The target is the putative N-acetyltransferase YsnE from Boseongicola.

Target sequence: MTHRLEFVEAIPDGYRDILIAYLTAILPTFEAVSGIKIDAVKMADETLANPSYLLPPANRLLVAYDDTDTLVGCGSLRRIRPDAGEMKRMFVAASARGTGLGRAIFEERIAEARRMGLKWLYADTVKGNRPMINLYEKAGFDYIDRYPENANPPEFAPHLVFLRCAL

Starting minibinder: MKKLSDKEAYNKFLLFMLVLEELFNFGKPNFTLEDLLKESGMSEEEFAQVVEYVKEEIKREEKQ

Modelled complex:
Amino acid sequence: MTHRLEFVEAIPDGYRDILIAYLTAILPTFEAVSGIKIDAVKMADETLANPSYLLPPANRLLVAYDDTDTLVGCGSLRRIRPDAGEMKRMFVAASARGTGLGRAIFEERIAEARRMGLKWLYADTVKGNRPMINLYEKAGFDYIDRYPENANPPEFAPHLVFLRCAL
Amino acid sequence: MKKLSDKEAYNKFLLFMLVLEELFNFGKPNFTLEDLLKESGMSEEEFAQVVEYVKEEIKREEKQ
């Protein structure tokens, strides 16, 4: 099965749905350990309240559809300097896991960074996220110290790895 | 003992959620609270303070 990947100009309807599905999958774990029930729909809507930071002209949102036109994957690319981008927010629906979609979204964002004329591509991920680290390593990303433009607060740095690829 | 400021509690909440999201999406499905605390560098006492902070924020939002 091949997926149809598309960089979008506006948040498609399916993006909200996949975000809600994603939150619905993780928030029960938070409730189990904290006793706090967080409304997945409310959290998704708060996340989408300012969608312009995902979209052109500065940024890019890639979405993936399966053969029924259901949105099943996404990933973003932020411009953090005139010559540099940052890989963010990749999600693949459970129904599309093990299909190669995550790699396709990863690779297509690199290709878009090249089409944008970017010289550098940055990323971070949690130290325990071995599958994502493996993708970065295989793609030739180098480990670096935290870069100033990183979207996460500086106090997160001990828990993250930071990476960069020349384009 | 050590009391977190609101800003510290908020940032620790965000880090905990980031760790949860990444391990849930890409990690193995058998992780525990202990795993989450270790990856986020948070003690059980700090987590309890984060939980109380989040409870108070939810209450504040409900009154708006």
């Amino acid at each position: 099965m091949t997926h149809r990947l598309e960089f979008v100009e506006a948040i498609p309807d399916g993006y909200r749905d996949i975000l809600i599905a994603y939150l619905t999958a993780i928030l029960p774990t938070f409730e189990a350990v904290s006793g706090i029930k967080i409304d997945a729909v409310k959290m998704a809507d708060e996340t989408l309240a300012n969608p312009s930071y995902l979209l052109p002209p500065a940024n890019r949102l890639l979405v993936a559809y399966d053969d029924t036109d259901t949105l099943v994957g996404c990933g973003s690319l932020r411009r953090i300097r005139p010559d540099a981008g940052e890989m963010k927010r990749m999600f693949v629906a459970a129904s599309a896991r093990g299909t190669g979609l995550g790699r396709a979204i990863f690779e297509e964002r690199i290709a878009e960074a090249r089409r944008m004329g970017l010289k550098w591509l940055y990323a971070d991920t949690v130290k325990g996220n071995r599958p994502m680290i493996n993708l970065y390593e295989k793609a030739g990303f180098d480990y670096i110290d935290r870069y100033p433009e990183n979207a996460n607060p500086p106090e997160f740095a001990p828990h993250l790895v930071f990476l960069r690829c020349a384009l | 003992m050590k009391k977190l400021s609101d800003k510290e509690a908020y940032n620790k909440f965000l880090l905990f959620m980031l760790v949860l999201e990444e391990l849930f999406n890409f990690g193995k499905p058998n992780f525990t609270l202990e795993d989450l605390l270790k990856e986020s560098g948070m003690s059980e006492e700090e987590f309890a303070q984060v939980v109380e902070y989040v409870k108070e924020e939810i209450k504040r939002e409900e009154k708006q």

All structures and binding outcomes here are computed predictions, not laboratory measurements.

## Mutant 1

What happens when the binder's first helix takes Asn11 to Gln and Leu18 to Gln?

Result: Predicted binding is about the same, so the starting design remains the running best. Position 11 loses its hydrogen bond to target Glu155, and position 18 now only grazes target Val126 and Phe156, at no evident net cost.

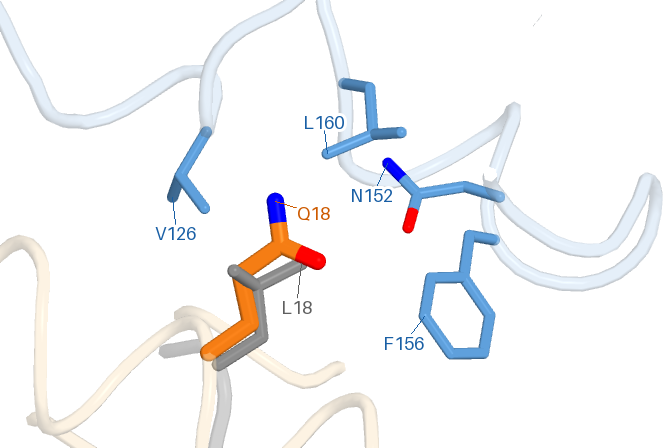
Leu18 to Gln, with the old side chain gray, the new one orange, and target Val126, Asn152, Phe156 and Leu160 blue. Throughout, dashed lines are the polar contacts of just the one model drawn; the description keeps to bonds found in a majority of the models.

## Mutant 2

What about Asn25 to Asp in the first helix, with Ser40 to Ala in the second?

Result: The mutant ranks about level and is not kept. Asp25 retains the hydrogen bond to target Tyr22 and adds a salt bridge to target Arg97. Binder Glu21 trades its own bond to Tyr22 for a bridge to target Arg89. The new charge pairs bring no overall benefit.

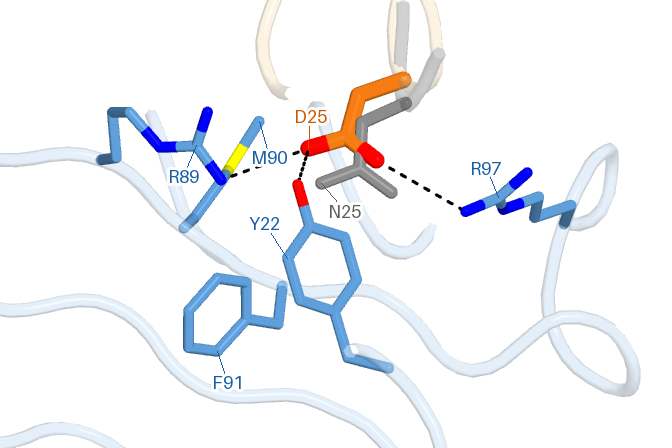
Asn25 to Asp, near target Tyr22, Arg89 and Arg97.

## Mutant 3

How does the first helix respond to Phe16 to Met and Leu18 to Phe?

Result: The modelled interface deteriorates sharply. Met16 keeps target Phe30 but loses Val33, while Phe18 meets target Leu160 instead of Phe156. Binder Glu21 and Glu22 also lose hydrogen bonds to target Tyr22 and the Val126 backbone, suggesting that the helix sits differently.

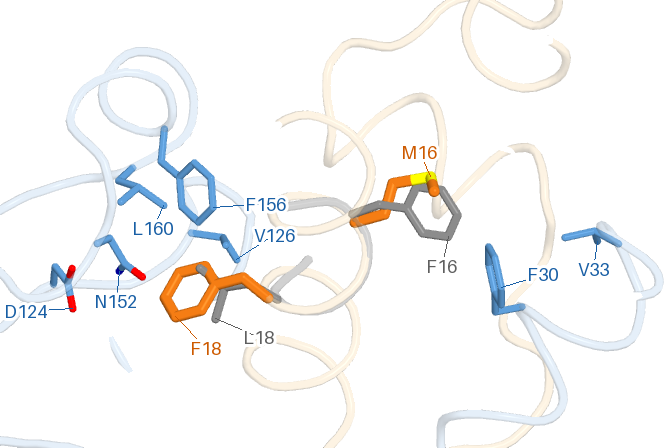
Leu18 to Phe and Phe16 to Met, with target Phe30, Val33, Val126, Phe156 and Leu160.

## Mutant 4

What does Leu15 to Tyr, in the first helix, do alone?

Result: Predicted binding is far weaker. Tyr15 keeps target Phe156 and His159, hydrogen-bonds to the latter's backbone and reaches Val126. However, binder Val19 loses Val126, and binder Glu39 loses its bond to the target Gly128 backbone. In this setting, the larger ring may displace its neighbours.

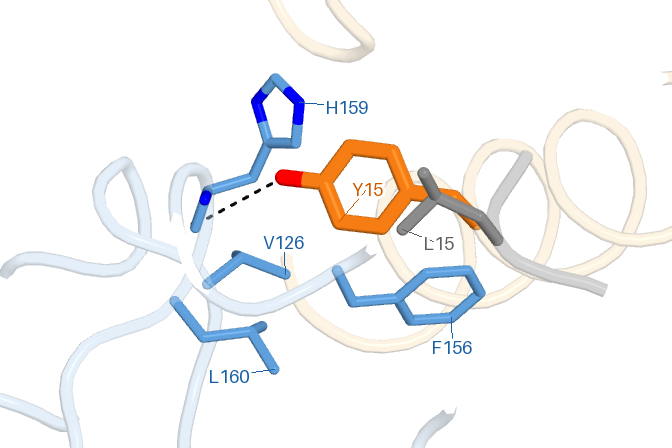
Leu15 to Tyr, beside target Val126, Phe156 and His159.

## Mutant 5

What follows from Glu21 to Val and Phe24 to Trp, late in the first helix?

Result: The pair ranks worse. Val21 lacks the carboxylate and bonds to target Tyr22 through its backbone. Trp24 adds target Tyr22 and Arg97 to its contacts, but binder Glu22 loses its hydrogen bond to target Asn129. The polar losses may outweigh the wider packing.

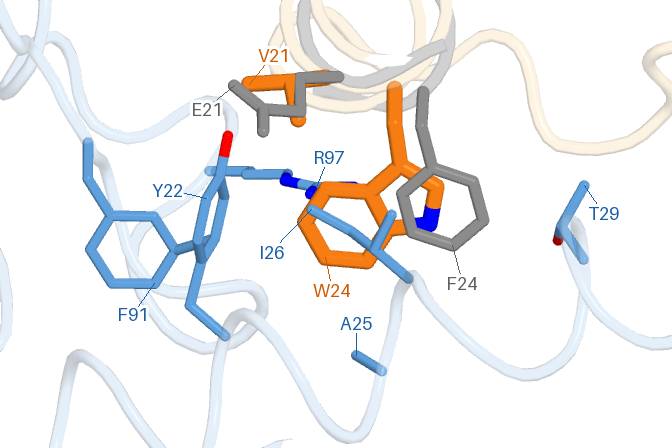
Phe24 to Trp and Glu21 to Val, with target Tyr22, Ala25, Ile26 and Arg97.

## Mutant 6

How do Leu18 to Gln, Phe31 to Pro in a loop, and Phe47 to Trp in the third helix fare together?

Result: Predicted binding is stronger, and this becomes the running best. Gln18 exchanges nonpolar contact with target Val126 and Phe156 for a hydrogen bond to Asn152. Pro31 settles against target Thr29, which Phe31 only brushes, and Trp47 keeps target Val33 and Ser34. No single replacement can take the credit, and Gln18 also appears in the neutral first mutant.

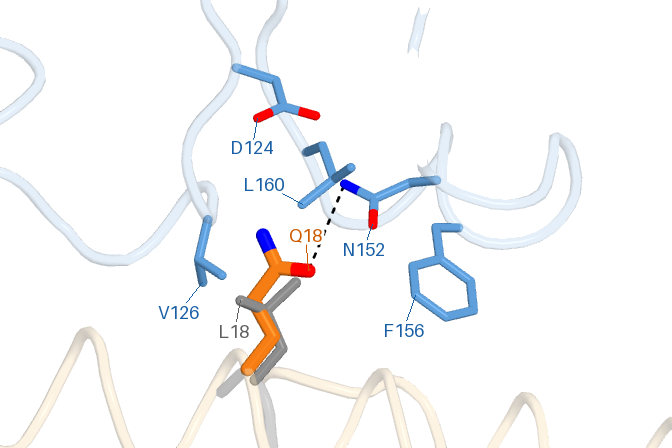
Leu18 to Gln, among target Asp124, Val126, Asn152 and Phe156.

## Mutant 7

What is the effect of Gly41 to Met, in the loop after the second helix?

Result: It is a predicted loss. Met41 rests against target His159, which glycine hardly reaches, so the contacts do not explain the drop. The loop may need glycine's backbone freedom.

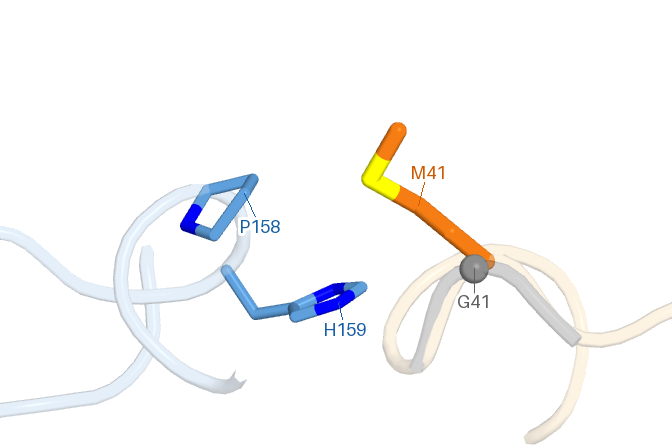
Gly41 to Met, beside target Pro158 and His159.

## Mutant 8

What if Leu14 to Met in the first helix joins Ser40 to Tyr in the second?

Result: By the model, this mutant is much less likely to bind. Leu14 lies against target Phe156, whereas Met14 finds no lasting partner. Tyr40 gains contact with target Val126 and His159. Either the lost leucine packing or the added bulk could be responsible.

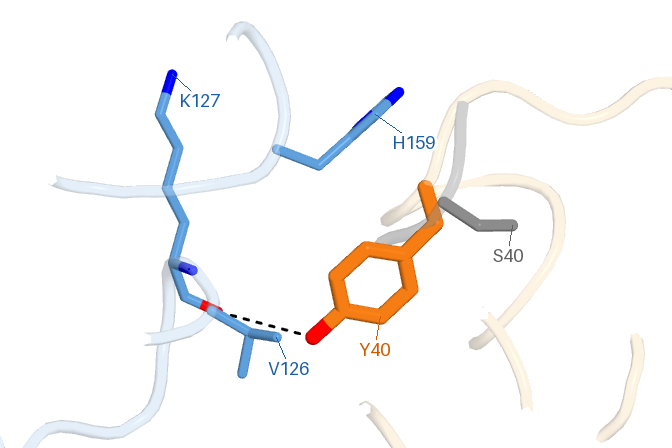
Ser40 to Tyr, near target Val126, Lys127 and His159.

## Mutant 9

How do Leu33 to Val in the binder's second helix and Val54 to Ile in its third compare?

Result: The design ranks worse. The new side chains keep their respective target partners, Val33 and Ile36, but binder Pro31 leaves target Thr29. Even conservative changes in shape may disturb the nearby loop.

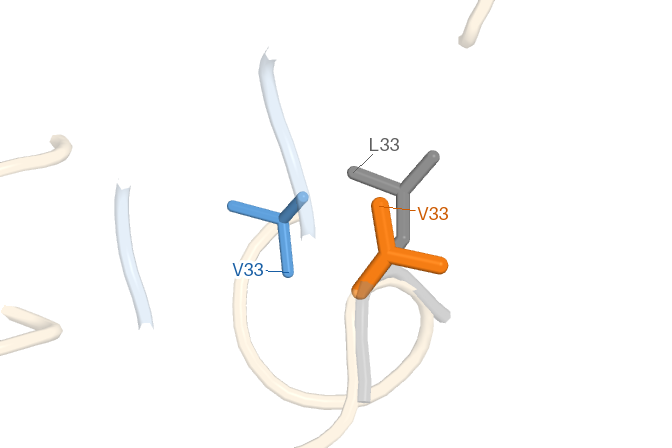
Binder Leu33 to Val, opposite target Val33.

## Mutant 10

What comes of Leu20 to Ile in the first helix and Gly41 to Gln in the loop?

Result: Predicted binding weakens. Ile20 still meets target Thr29 and Phe30, and Gln41 bonds to the target Pro158 backbone, but binder Gln18 loses its bond to target Asn152. As with Met41, removing glycine may be costly, though this pair does not isolate it.

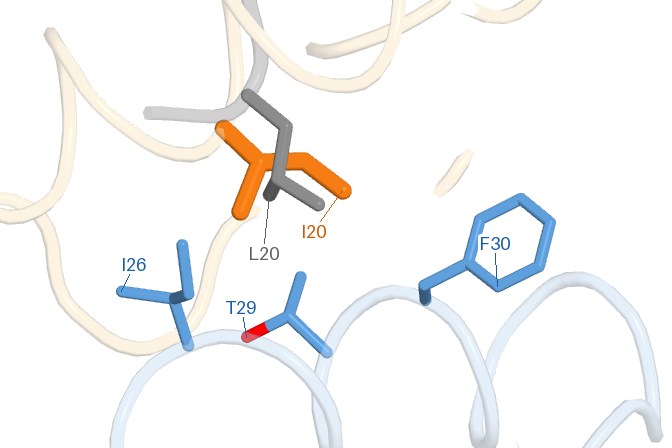
Leu20 to Ile, with target Ile26, Thr29 and Phe30.

## Mutant 11

What about Phe13 to Asp in the first helix, together with Gly41 to Ser and Trp47 to Phe?

Result: The predicted loss is large. The model cannot place the binder reliably, so its new contacts are unknown. Putting a charge where Phe13 meets target Phe30 is a plausible cause, but the loop glycine and the tryptophan against target Val33 and Ser34 go too.

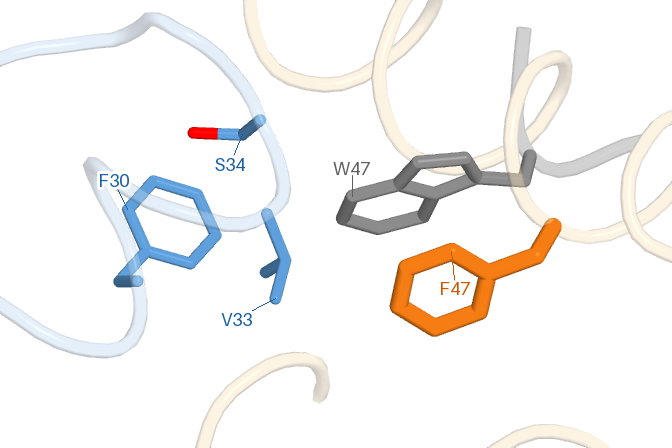
Trp47 to Phe, with the mutant overlaid on the earlier design's pose beside target Phe30, Val33 and Ser34.

## Mutant 12

What happens with Phe24 to Ile in the first helix and Lys55 to Arg in the third?

Result: The modelled interface improves, giving a new running best. Ile24 keeps target Ile26 and trades Ala25 for Thr29, which binder Pro31 releases. Arg55 stays on target Ile36 and adds a hydrogen bond to the Ser34 backbone. The compact branched side chain, the new bond or both may help.

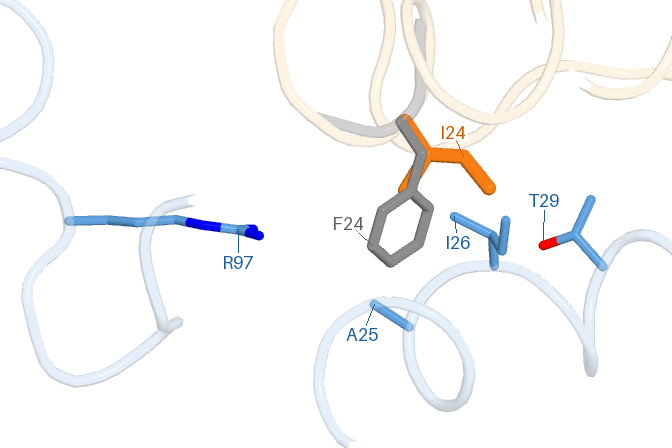
Phe24 to Ile, near target Ala25, Ile26 and Thr29.

## Mutant 13

How does Ile24 to Thr fare at that same first-helix site?

Result: Predicted binding hardly changes, and Ile24 stays. The smaller, more polar threonine holds target Ile26 but not Thr29, suggesting that the latter contact is dispensable here.

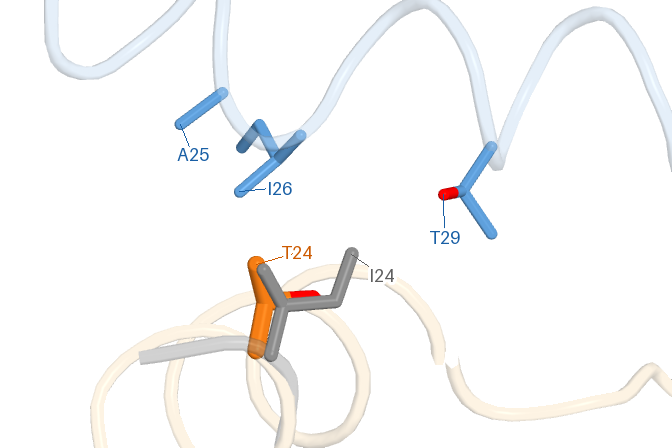
Ile24 to Thr, near target Ala25, Ile26 and Thr29.

## Mutant 14

What do Leu14 to Phe, Gln18 to Gly and, in the second helix, Glu39 to Phe do?

Result: Together they rank far worse. Position 14 loses target Phe156, and position 18 loses target Val126. Phe39 touches target Gly128 but cannot make glutamate's hydrogen bond to its backbone. Glycine may also destabilize the helix, and these effects cannot be separated.

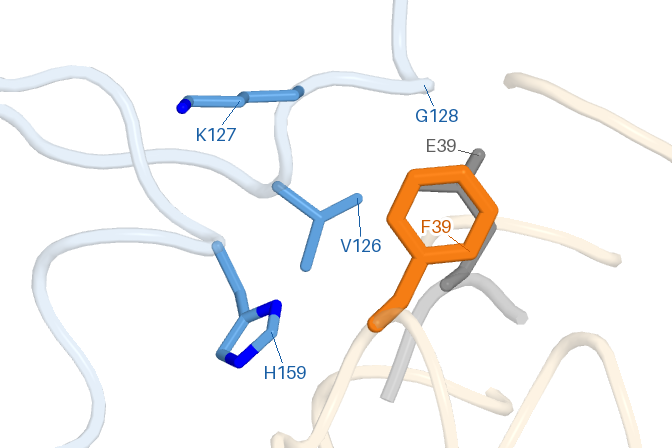
Glu39 to Phe, with target Val126, Gly128 and His159.

## Mutant 15

What does Leu15 to Tyr do in the present running best?

Result: This time it is a predicted gain, and it is carried forward. Tyr15 keeps target Phe156 and leaves His159 for Asn152, Pro153 and Leu160. Binder Lys12 gains a salt bridge to target Glu155 as binder Asn11 loses its bond there, and binder Gln18 bonds to target Asp124.

The same replacement ranks far worse in mutant 4, so its value depends on the replacements kept since. Perhaps Gln18, a helical turn away, lets the ring settle where Leu18 does not.

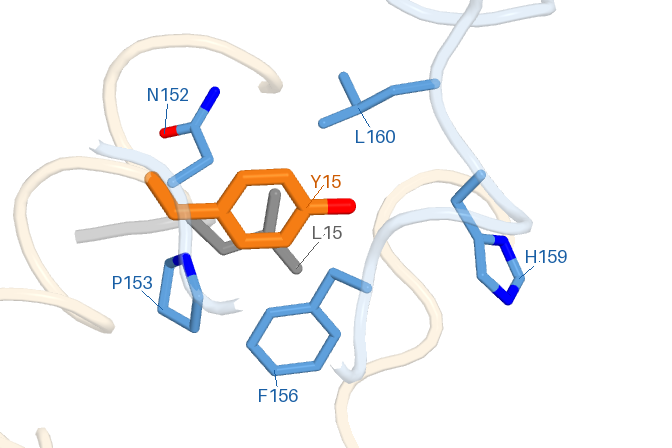
Leu15 to Tyr, among target Asn152, Pro153, Phe156, His159 and Leu160.

## Mutant 16

What follows from Tyr15 to Val, Glu39 to Val and Trp47 to His, one in each helix?

Result: Predicted binding is much weaker. Val15 no longer reaches target Asn152 or Leu160, Val39 loses the bond to target Gly128, and His47 gives up target Phe30 and Val33. The links from binder Lys12 to target Glu155 and binder Gln18 to target Asp124 also disappear. The smaller side chains seem to leave several patches underfilled.

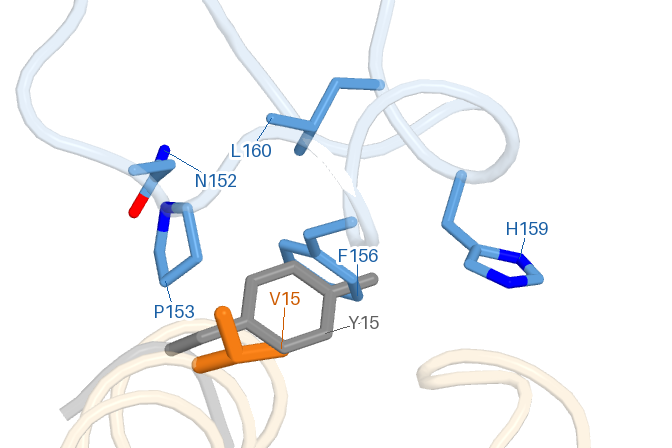
Tyr15 to Val, among target Asn152, Pro153, Phe156 and Leu160.

## Mutant 17

How does the third helix respond to Arg55 to Lys, Ile58 to Leu and Glu61 to Lys?

Result: The ranking is essentially unchanged, and the running best stands. Lys55 keeps target Ile36, and position 58 remains peripheral. Lys61 turns a like-charge encounter with target Glu46 into a salt bridge, which may be too exposed to water to matter much.

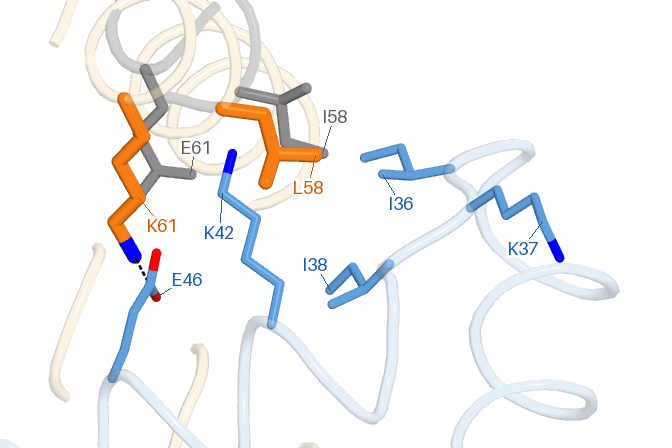
Glu61 to Lys and Ile58 to Leu, with target Ile36, Lys37, Ile38, Lys42 and Glu46.

## Mutant 18

What is the effect of Asn11 to Val, in the first helix?

Result: By the model, binding is about as likely as before, and Asn11 is retained. Valine sits more closely against target Pro153 while binder Glu39 slips off target Val126, apparently an even trade.

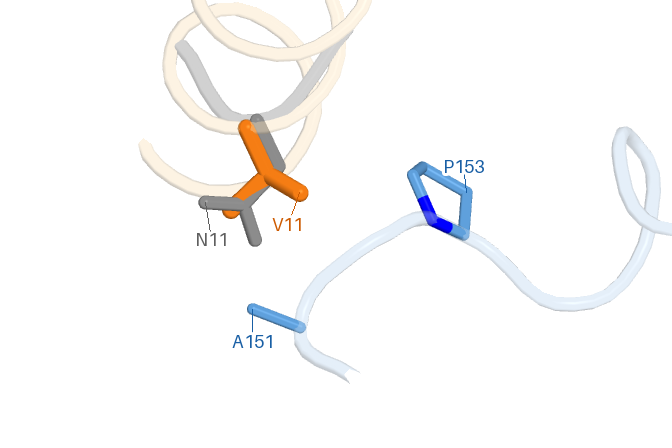
Asn11 to Val, beside target Ala151 and Pro153.

## Which design ranks best overall?

Mutant 15 ranks far better than the start and has a confidently predicted interface. It carries Leu15 to Tyr, Leu18 to Gln, Phe24 to Ile, Phe31 to Pro, Phe47 to Trp and Lys55 to Arg.

Final sequence: MKKLSDKEAYNKFLYFMQVLEELINFGKPNPTLEDLLKESGMSEEEWAQVVEYVREEIKREEKQ

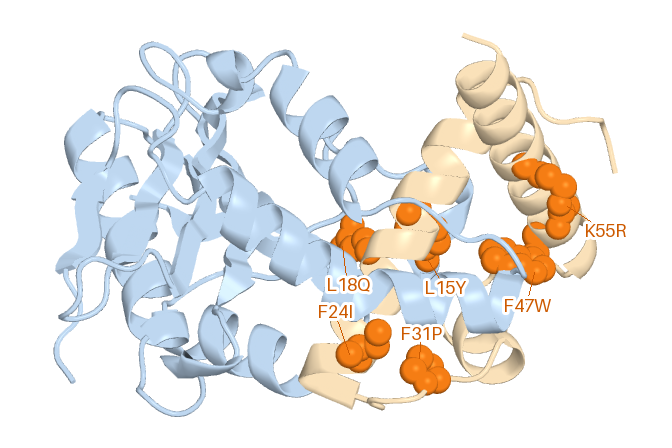
The whole final complex, with the target pale blue, the binder pale orange and side chains that differ from the start as orange spheres.

## What does this target want from a binder?

The predictions favor hydrophobic cover over target Ile26, Phe30, Val33 and Ile36. The binder supplies it through Phe13, Phe16, Met17, Leu20 and Ile24 in the first helix, backed by Leu33, Trp47, Val51 and Val54. Around target Pro153, Phe156 and Leu160, they favor tyrosine at binder position 15, provided the surrounding sequence accommodates it.

Between these patches, the favored design uses hydrogen-bonding side chains: Gln18 to target Asp124 and Asn152, Glu21 to target Tyr22, Glu22 to target Thr125 and Asn129, and Glu39 to the target Gly128 backbone.

The predictions favor keeping binder Gly41 and Leu14. They argue against a charge at position 13, phenylalanine or glycine at 18, a nonpolar residue at 39 and a bulky ring at 40, although most of this evidence comes from combined replacements. Extra salt bridges at binder positions 25 and 61 bring no predicted gain, so a new contact is best judged alongside what happens to the rest of the interface.